Mutating a minibinder against an SCP2 domain protein

The target is an SCP2 domain-containing protein from a Gammaproteobacteria bacterium: MSTSLEIWLAGLRDQLITHFKPELLGRPSAVFNFEFDDGPPFYLSVEGDDFFFKEGKASDFTIKLFISDHQILRDLLTGEADGMQAFMDNQYRSDGNIVLSQLLLYLFKPDRPTIAYEVRD

The starting minibinder is: DEFARRLGVSKKLLRLMNQAMDSLIQLALDLLRGKISVDEAKRILDKIANKVKKRMKKLGADDEIAEQFRTFFKELVKYVREVLERLRRRQ

The predicted pose of the binder on its target:
């Protein structure tokens, strides 16, 4: 029988698979440990063109992220929450691998259909 | 008045940070997917980097968040340059 967290993580994976862009990472693999102010820890393992979530913490992680709760992380990964706003509000922080923490916020986010690389007023 | 000024700077900084990150990530994806040439991507990267630098100066943003963003942005530009370098070596 699956735990409630296992069921929740399976649902999260189903939400994220459609827009998974592993080429963005620029590396063959990455392991993201997630620690929460509210909720048990879990991790994301990305290997080649596949990924999985698992309860607990990986001992050989690439980066550790500190997030307010599970729902915030889901909203960040799906693109439903503003990653920069979450950073400014202290809801999403990393242990120092800044690029990878930012790449994660785009790893599963639906593509923007544009070729304009615009920085406007 | 001082409060209103700082609120305006924070909103402009957030908008700039989002535009910059979205632009760099989309550029990296287009480059990795072969949708844009190495030479054109280099030109666009330089344009983005210069515009962000200019806008950061104009904002006068000097708080901790602004400094953390400068660090993020430098590192992400470096990442895209590494992608460019890798693809150039294949040519």
């Amino acid at each position: 029988m699956s735990t409630s967290l296992e069921i929740w993580l399976a649902g999260l994976r189903d939400q994220l698979i459609t827009h998974f862009k592993p080429e963005l990472l620029g590396r063959p693999s990455a392991v993201f440990n997630f620690e929460f102010d509210d909720g048990p820890p879990f991790y994301l393992s990305v290997e080649g063109d596949d990924f999985f979530f698992k309860e607990g913490k990986a001992s050989d992680f690439t980066i550790k992220l500190f997030i307010s709760d599970h729902q915030i992380l889901r909203d960040l990964l799906t693109g439903e929450a503003d990653g920069m706003q979450a950073f400014m509000d202290n809801q999403y922080r990393s242990d120092g691998n800044i690029v990878l923490s930012q790449l994660l916020l785009y790893l599963f986010k639906p593509d923007r259909p544009t070729i304009a690389y615009e920085v406007r007023d | 008045d001082e409060f209103a000024r700082r609120l305006g700077v924070s909103k402009k900084l957030l908008r700039l940070m989002n535009q910059a990150m979205d632009s760099l990530i989309q550029l990296a994806l287009d480059l990795l997917r072969g949708k844009i040439s190495v030479d054109e991507a280099k030109r666009i990267l330089d344009k983005i980097a210069n515009k962000v630098k200019k806008r950061m100066k104009k904002l006068g943003a000097d708080d901790e968040i602004a400094e953390q963003f400068r660090t993020f942005f430098k590192e992400l530009v470096k990442y895209v340059r590494e992608v460019l370098e890798r693809l150039r070596r294949r040519q």

All structures and binding effects here are predicted from computer-generated interfaces, not measured.

Does changing the binder's Met17 to Leu, Ala20 to Phe and Tyr79 to Met enhance binding? Met17 rests on target Met84 and Ala20 grazes target Val119, while Tyr79 lies against target Val99 and Leu103 and hydrogen-bonds to the target's Leu24 backbone.

Prediction: No, it greatly reduces binding. Leu17 and Phe20 keep the old contacts, but Met79 retains only Val99. Losing tyrosine's ring and hydroxyl is the likeliest cause, though the mutations are not tested separately. Only mutants that improve on the best design so far are carried forward.

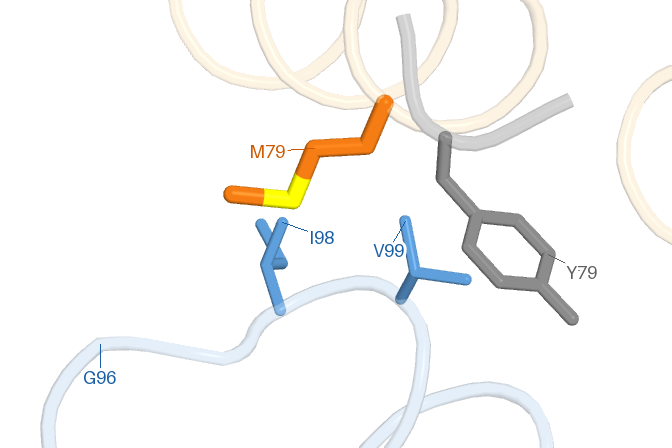
Tyr79 to Met near target Gly96, Ile98 and Val99, with the old binder overlaid on the new pose, the old side chain gray, the new one orange and target residues blue. Throughout, dashed lines are the polar contacts of just the one model drawn; the description keeps to bonds found in a majority of the models.

Binder Arg33 forms salt bridges with target Glu23 and Asp111. How would affinity compare in a mutant differing only by Arg33 to Lys?

Prediction: Affinity is lower. Lys33 only brushes Glu23. The charge is unchanged, so arginine's longer reach and broad charged tip probably matter here.

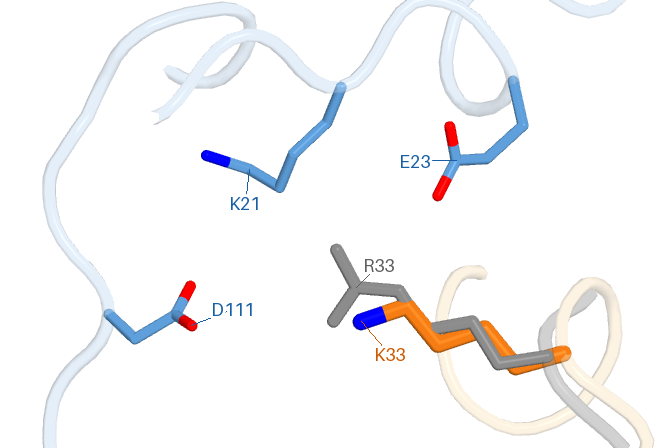
Arg33 to Lys beside target Lys21, Glu23 and Asp111.

Should we expect Asp22 to Gln, Leu27 to Trp and Ile36 to Thr to boost binding? Asp22 hydrogen-bonds to target Tyr106, Leu27 leans on target Tyr117, and Ile36, in a loop, just reaches that same ring.

Prediction: No, expect a steep decline. The Tyr117 contacts persist, but Gln22 merely skims target Tyr106, Lys109 and Arg112. Removing a hydrogen bond and a negative charge near basic residues may be responsible, as may tryptophan's bulk.

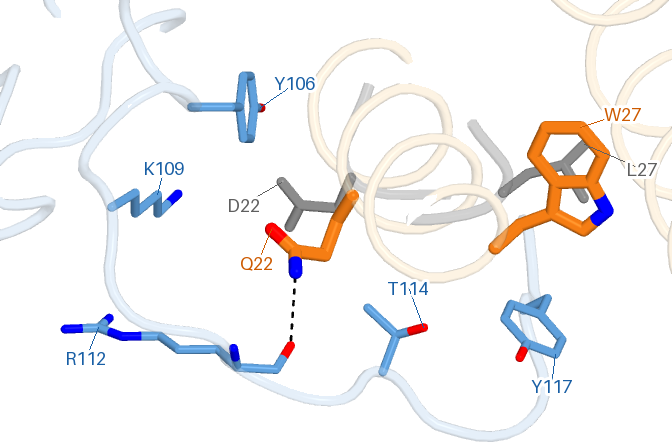
Asp22 to Gln and Leu27 to Trp, with target Tyr106, Lys109, Arg112 and Tyr117.

Ser23, in the binder's first helix, touches target Tyr117 and hydrogen-bonds to the target's Glu118 backbone. Is Ser23 to Met likely to reinforce the interaction?

Prediction: No, it is likely left as is. Met23 lies along target Tyr117, Glu118 and Val119, and the added packing may offset the lost hydrogen bond.

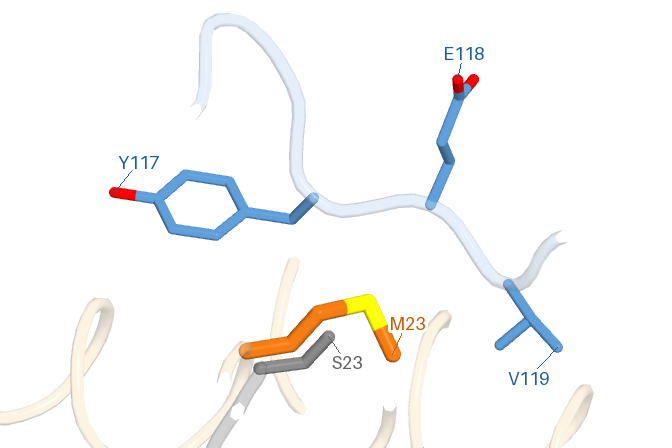
Ser23 to Met beside target Tyr117, Glu118 and Val119.

Ile48, in the binder's second helix, also sits against target Tyr117. Does Ile48 to Thr compromise recognition?

Prediction: No, recognition is essentially unaffected. The smaller, more polar threonine only grazes target Tyr117 and Val119, suggesting that close packing here contributes little.

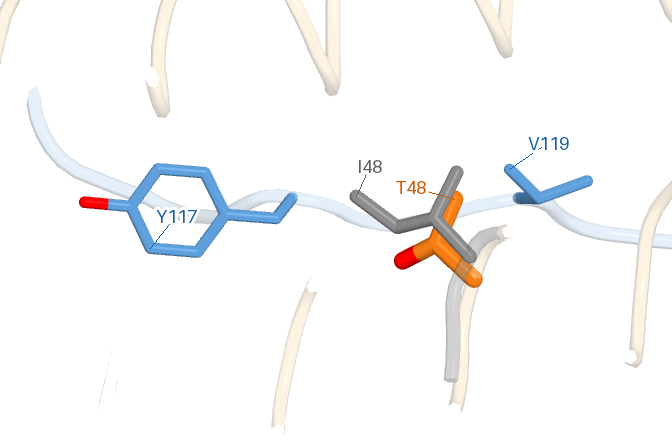
Ile48 to Thr near target Tyr117 and Val119.

Do Gln26 to Ile, Leu27 to Asn and Lys51 to Ser compromise binding? Gln26 and Leu27 both rest on target Tyr117, while Lys51 lies against target Val119 and hydrogen-bonds to its backbone.

Prediction: Yes, severely. Ile26 and Asn27 make no lasting contact, and Ser51 scarcely reaches target Glu118. The binder shifts, and its Gln19 and Ser23 lose hydrogen bonds to the target backbone. Together, the mutations seem to loosen the hold on the target's C-terminal tail.

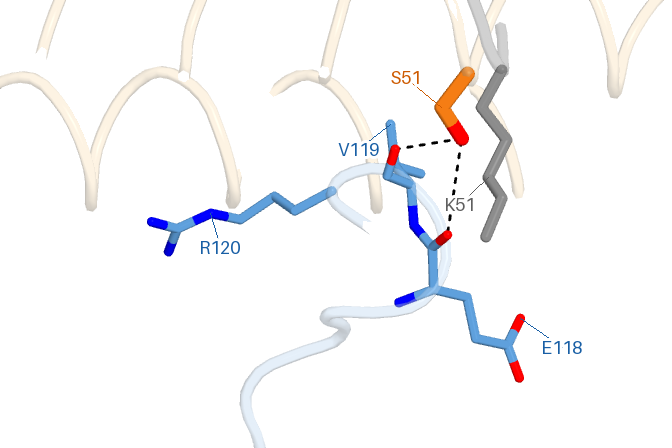
Lys51 to Ser beside target Glu118, Val119 and Arg120.

Binder Asp30 touches target Tyr117 and hydrogen-bonds to it. Does Asp30 to Asn enhance binding?

Prediction: No, binding is about the same. Asn30 keeps the hydrogen bond, so the negative charge appears dispensable.

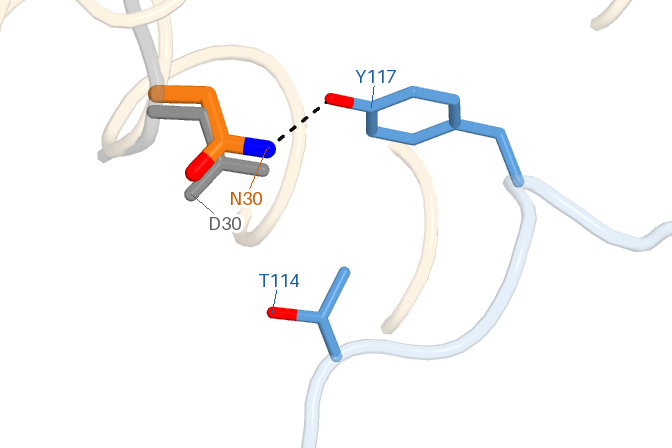
Asp30 to Asn near target Thr114 and Tyr117.

Binder Ile25 nestles against target Leu24 and Tyr106. How would affinity compare with Ile25 to Phe alone?

Prediction: Affinity is roughly unchanged. The ring additionally reaches target Val99, Gln102 and Leu103, but binder Leu14 loses target Met88, Met17 loses target Met84, and Arg33 loses target Asp111. The gains and losses plausibly cancel.

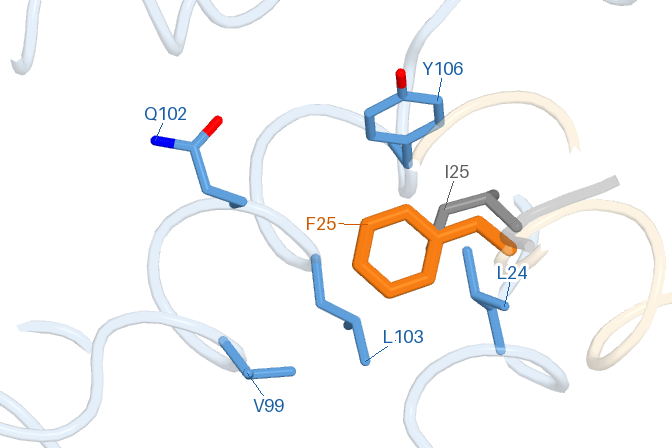
Ile25 to Phe among target Leu24, Val99, Gln102, Leu103 and Tyr106.

Should we expect a boost from Leu29 to Lys, Asp30 to Glu and Leu32 to Met? Leu29 contacts target Lys21 and Leu24, Asp30 bonds to target Tyr117, and Leu32 rests on target Glu23.

Prediction: No, expect binding to fall sharply. Glu30 and Met32 preserve their contacts, while Lys29 trades its packing for a salt bridge with target Asp111. Binder Arg33 loses that partner, Asp22 loses its bond to target Tyr106, and Tyr79 switches its bond to the target's Leu25 backbone. A charge in place of the hydrophobic Leu29 may be unsettling the area.

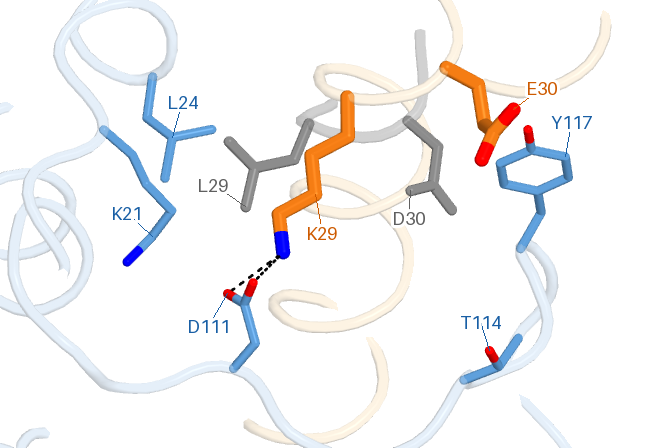
Leu29 to Lys and Asp30 to Glu, with target Lys21, Leu24, Asp111 and Tyr117.

Leu76, in the binder's third helix, makes only glancing contact with target Val99 and Leu103. Is Leu76 to Val likely to reinforce the interaction?

Prediction: Yes, it is likely reinforced, and this becomes the best design so far. Val76 settles against target Gln102, binder Phe69 meets target Met84 and Met88, and the backbone of binder Asp22 bonds to target Tyr106. The shorter side chain may let the helices seat more snugly.

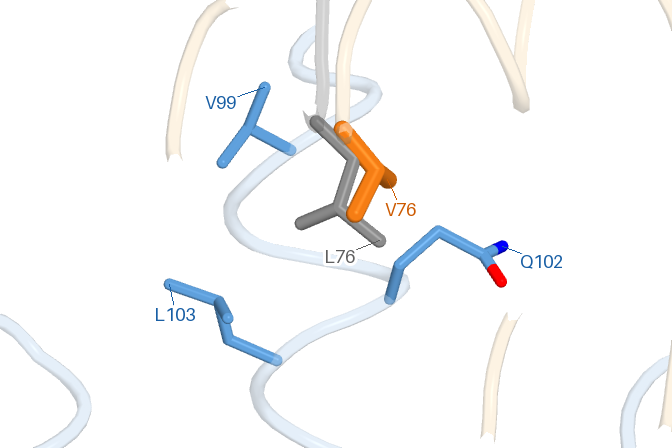
Leu76 to Val beside target Val99, Gln102 and Leu103.

With Val76 in place, do Lys12 to Arg, Lys47 to Arg and Glu75 to Ala compromise recognition? Neither lysine consistently meets the target, and Glu75 leans on target Ile98.

Prediction: No, recognition is much the same. Arg12 stays free, Ala75 still touches Ile98, and Arg47 hydrogen-bonds to the target's Ala116 backbone. Such a peripheral bond may be worth little in competition with water.

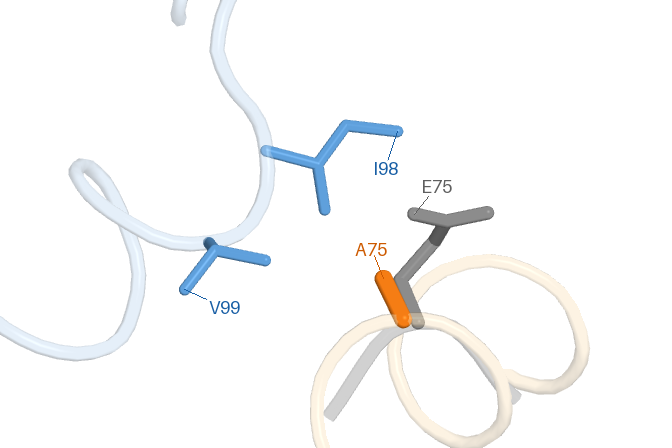
Glu75 to Ala near target Ile98 and Val99.

Do Arg33 to Pro, Arg55 to Gln and Tyr79 to Trp compromise binding? Arg33 currently pairs with target Glu23, and Arg55 with target Asp121 and the Arg120 backbone. Tyr79 holds target Leu24, Val99 and Leu103.

Prediction: Yes, badly. Pro33 loses contact, Gln55 keeps just a hydrogen bond to Asp121, and Trp79 packs without bonding to Leu24. Proline can also distort a helix, so any of the three could contribute.

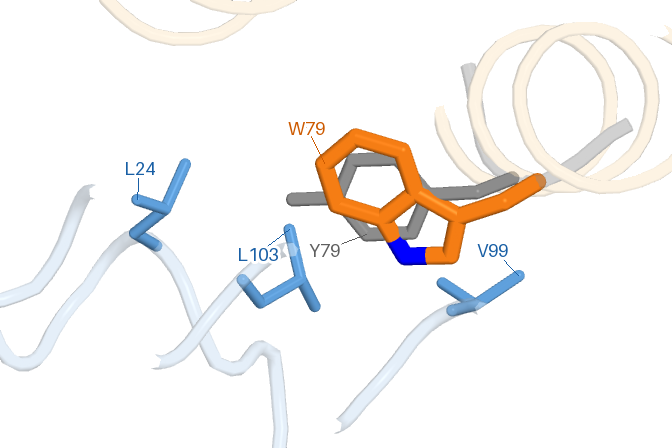
Tyr79 to Trp beside target Leu24, Val99 and Leu103.

In the best design so far, Ile48 only skims target Tyr117 and Val119. Does Ile48 to Val enhance binding?

Prediction: No, binding is essentially unaltered, although Val48 fits against Tyr117. As with threonine, the position seems tolerant of a smaller side chain.

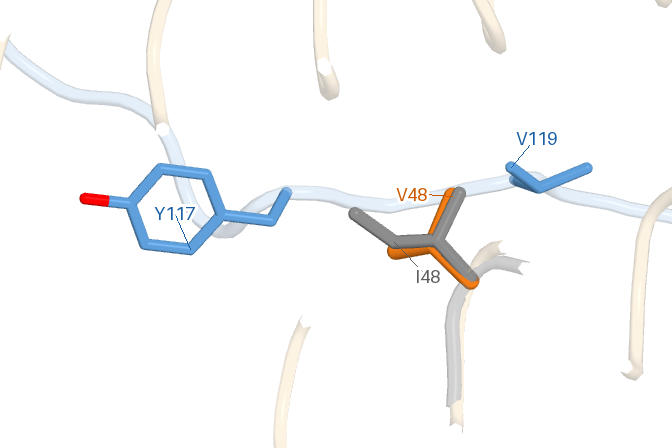
Ile48 to Val near target Tyr117 and Val119.

Imagine a mutant with Leu27 to Val, Phe69 to Val and Tyr79 to Met. Leu27 touches target Tyr117, Phe69 covers target Met84 and Met88, and Tyr79 engages target Leu24, Val99 and Leu103. How would affinity compare?

Prediction: Affinity is much lower. Val27 keeps Tyr117, but Val69 falls out of contact and Met79 retains only Leu103. Losing the aromatic rings probably hurts, consistent with the other Tyr79 mutants, though none isolates that position.

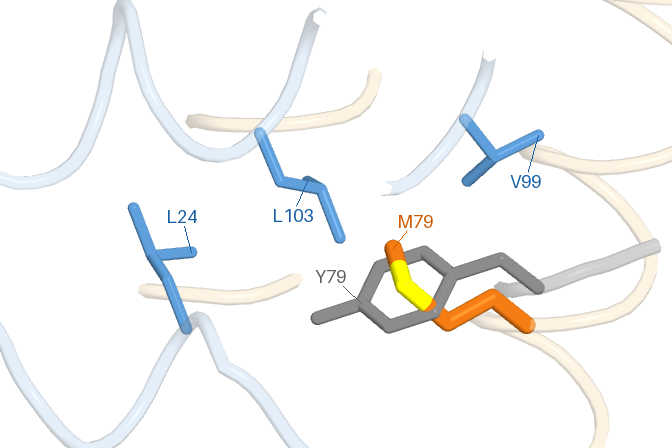
Tyr79 to Met beside target Leu24, Val99 and Leu103.

Binder Arg55 hydrogen-bonds to the target's Arg120 backbone and forms a salt bridge with target Asp121. Should we expect Arg55 to Leu to boost binding?

Prediction: No, expect little change. Leu55 gives up the polar interactions but still rests on Asp121, which may be enough in this design.

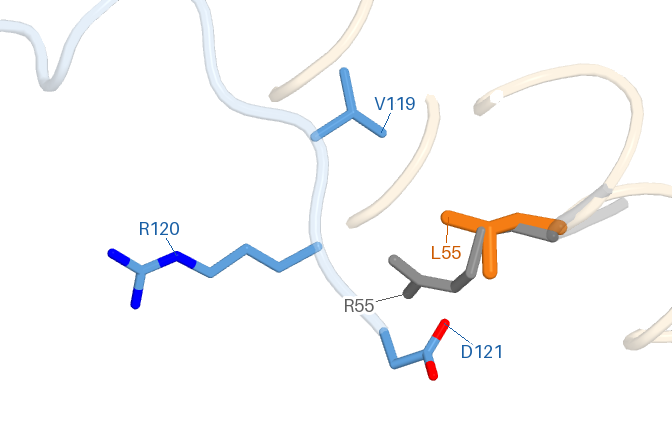
Arg55 to Leu near target Val119, Arg120 and Asp121.

Are Met17 to Gly, Ile65 to Lys and Phe72 to Ala likely to reinforce the interaction? Met17 sits on target Met84, Ile65 on target Met88, and Phe72 against target Met84, Phe87 and Ile98.

Prediction: Yes, it is likely reinforced, and all three join Val76 in the best design so far. Lys65 keeps Met88 and adds a salt bridge to target Asp89, Ala72 touches target Phe87 and Gln102, and Gly17 grazes Met84. The new charge pair, reduced crowding or both could explain the gain.

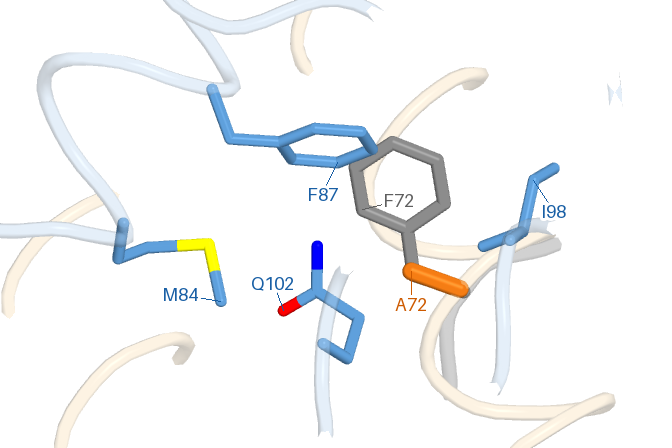
Phe72 to Ala among target Met84, Phe87, Ile98 and Gln102.

Binder Arg55 now bonds to the target's Arg120 backbone and touches target Asp121 without a salt bridge. Does Arg55 to Leu compromise recognition in this setting?

Prediction: Yes, recognition is compromised. This time Leu55 finds no stable contact, and binder Lys51 and Lys65 lose salt bridges to target Asp121 and Asp89, respectively. The cost of a mutation apparently depends on how the rest of the binder sits.

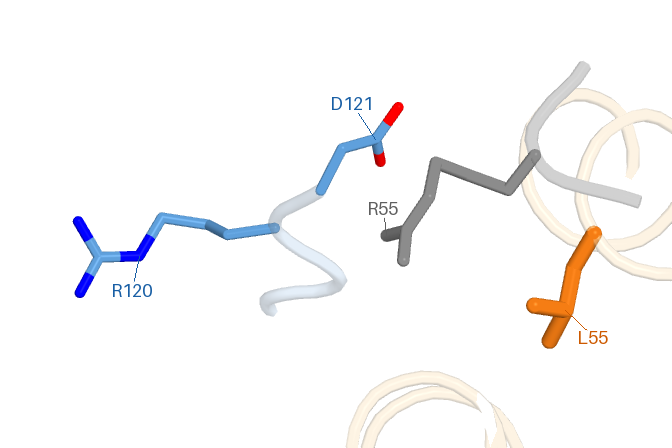
Arg55 to Leu near target Arg120 and Asp121.

Binder Ser10, in the first helix, has no regular partner on the target. Does Ser10 to Leu compromise binding?

Prediction: No, binding is intact. Leu10 finds no partner either, probably because it lies too far from the target.

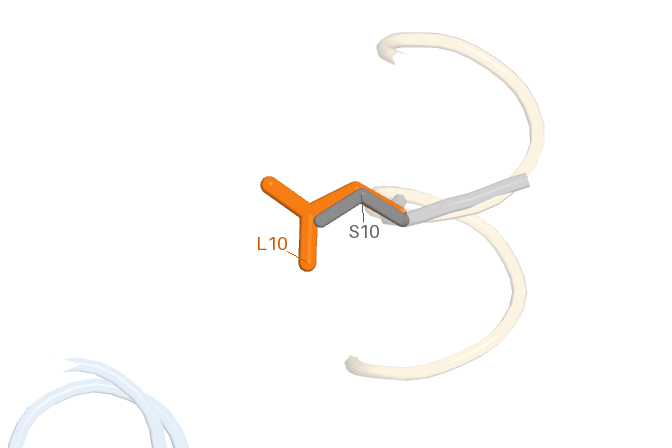
Ser10 to Leu, with no target residue close enough to draw.

Does combining Ser10 to Leu, Gln26 to Ala and Glu67 to Lys enhance binding? Of these, only Gln26 is in steady contact, with target Tyr117.

Prediction: No, binding stays about level. Ala26 still touches Tyr117, while Leu10 and Lys67 remain unengaged. A methyl group seems sufficient at position 26.

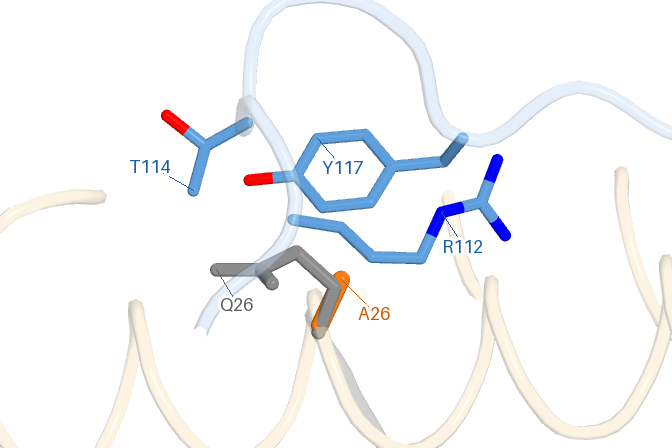
Gln26 to Ala near target Arg112, Thr114 and Tyr117.

The best design overall carries Met17 to Gly, Ile65 to Lys, Phe72 to Ala and Leu76 to Val. It is predicted to bind far better than the starting design, with a confidently modelled interface.

Its sequence is: DEFARRLGVSKKLLRLGNQAMDSLIQLALDLLRGKISVDEAKRILDKIANKVKKRMKKLGADDEKAEQFRTAFKEVVKYVREVLERLRRRQ

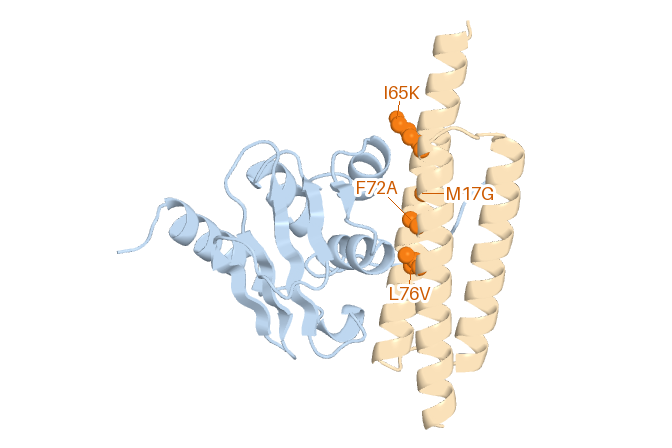
The final complex, with the target pale blue, the binder pale orange and the mutated side chains as orange spheres.

Against the target's helices, the predictions favor a mix of large and compact side chains. Binder Leu14, Met21 and Phe69 cover target Met84, and Tyr79 combines packing with a bond to the target's Leu24 backbone. Valine is preferred to leucine at 76, while Gly17, Ala72 and Lys65, which pairs with target Asp89, are favored as a set.

Elsewhere, they favor arginine over lysine at binder position 33, facing target Glu23 and Asp111, and in the final design arginine over leucine at 55. Combined mutants suggest, less firmly, keeping an acid at 22, hydrophobic side chains at 27 and 29, and Lys51 against the target's tail. Positions 23, 25, 26, 30 and 48 tolerate some change. The predictions discourage replacing Tyr79 or stripping several contacts from target Tyr117 and Val119 at once, and they give no reward for extra bulk at binder positions 23 and 25.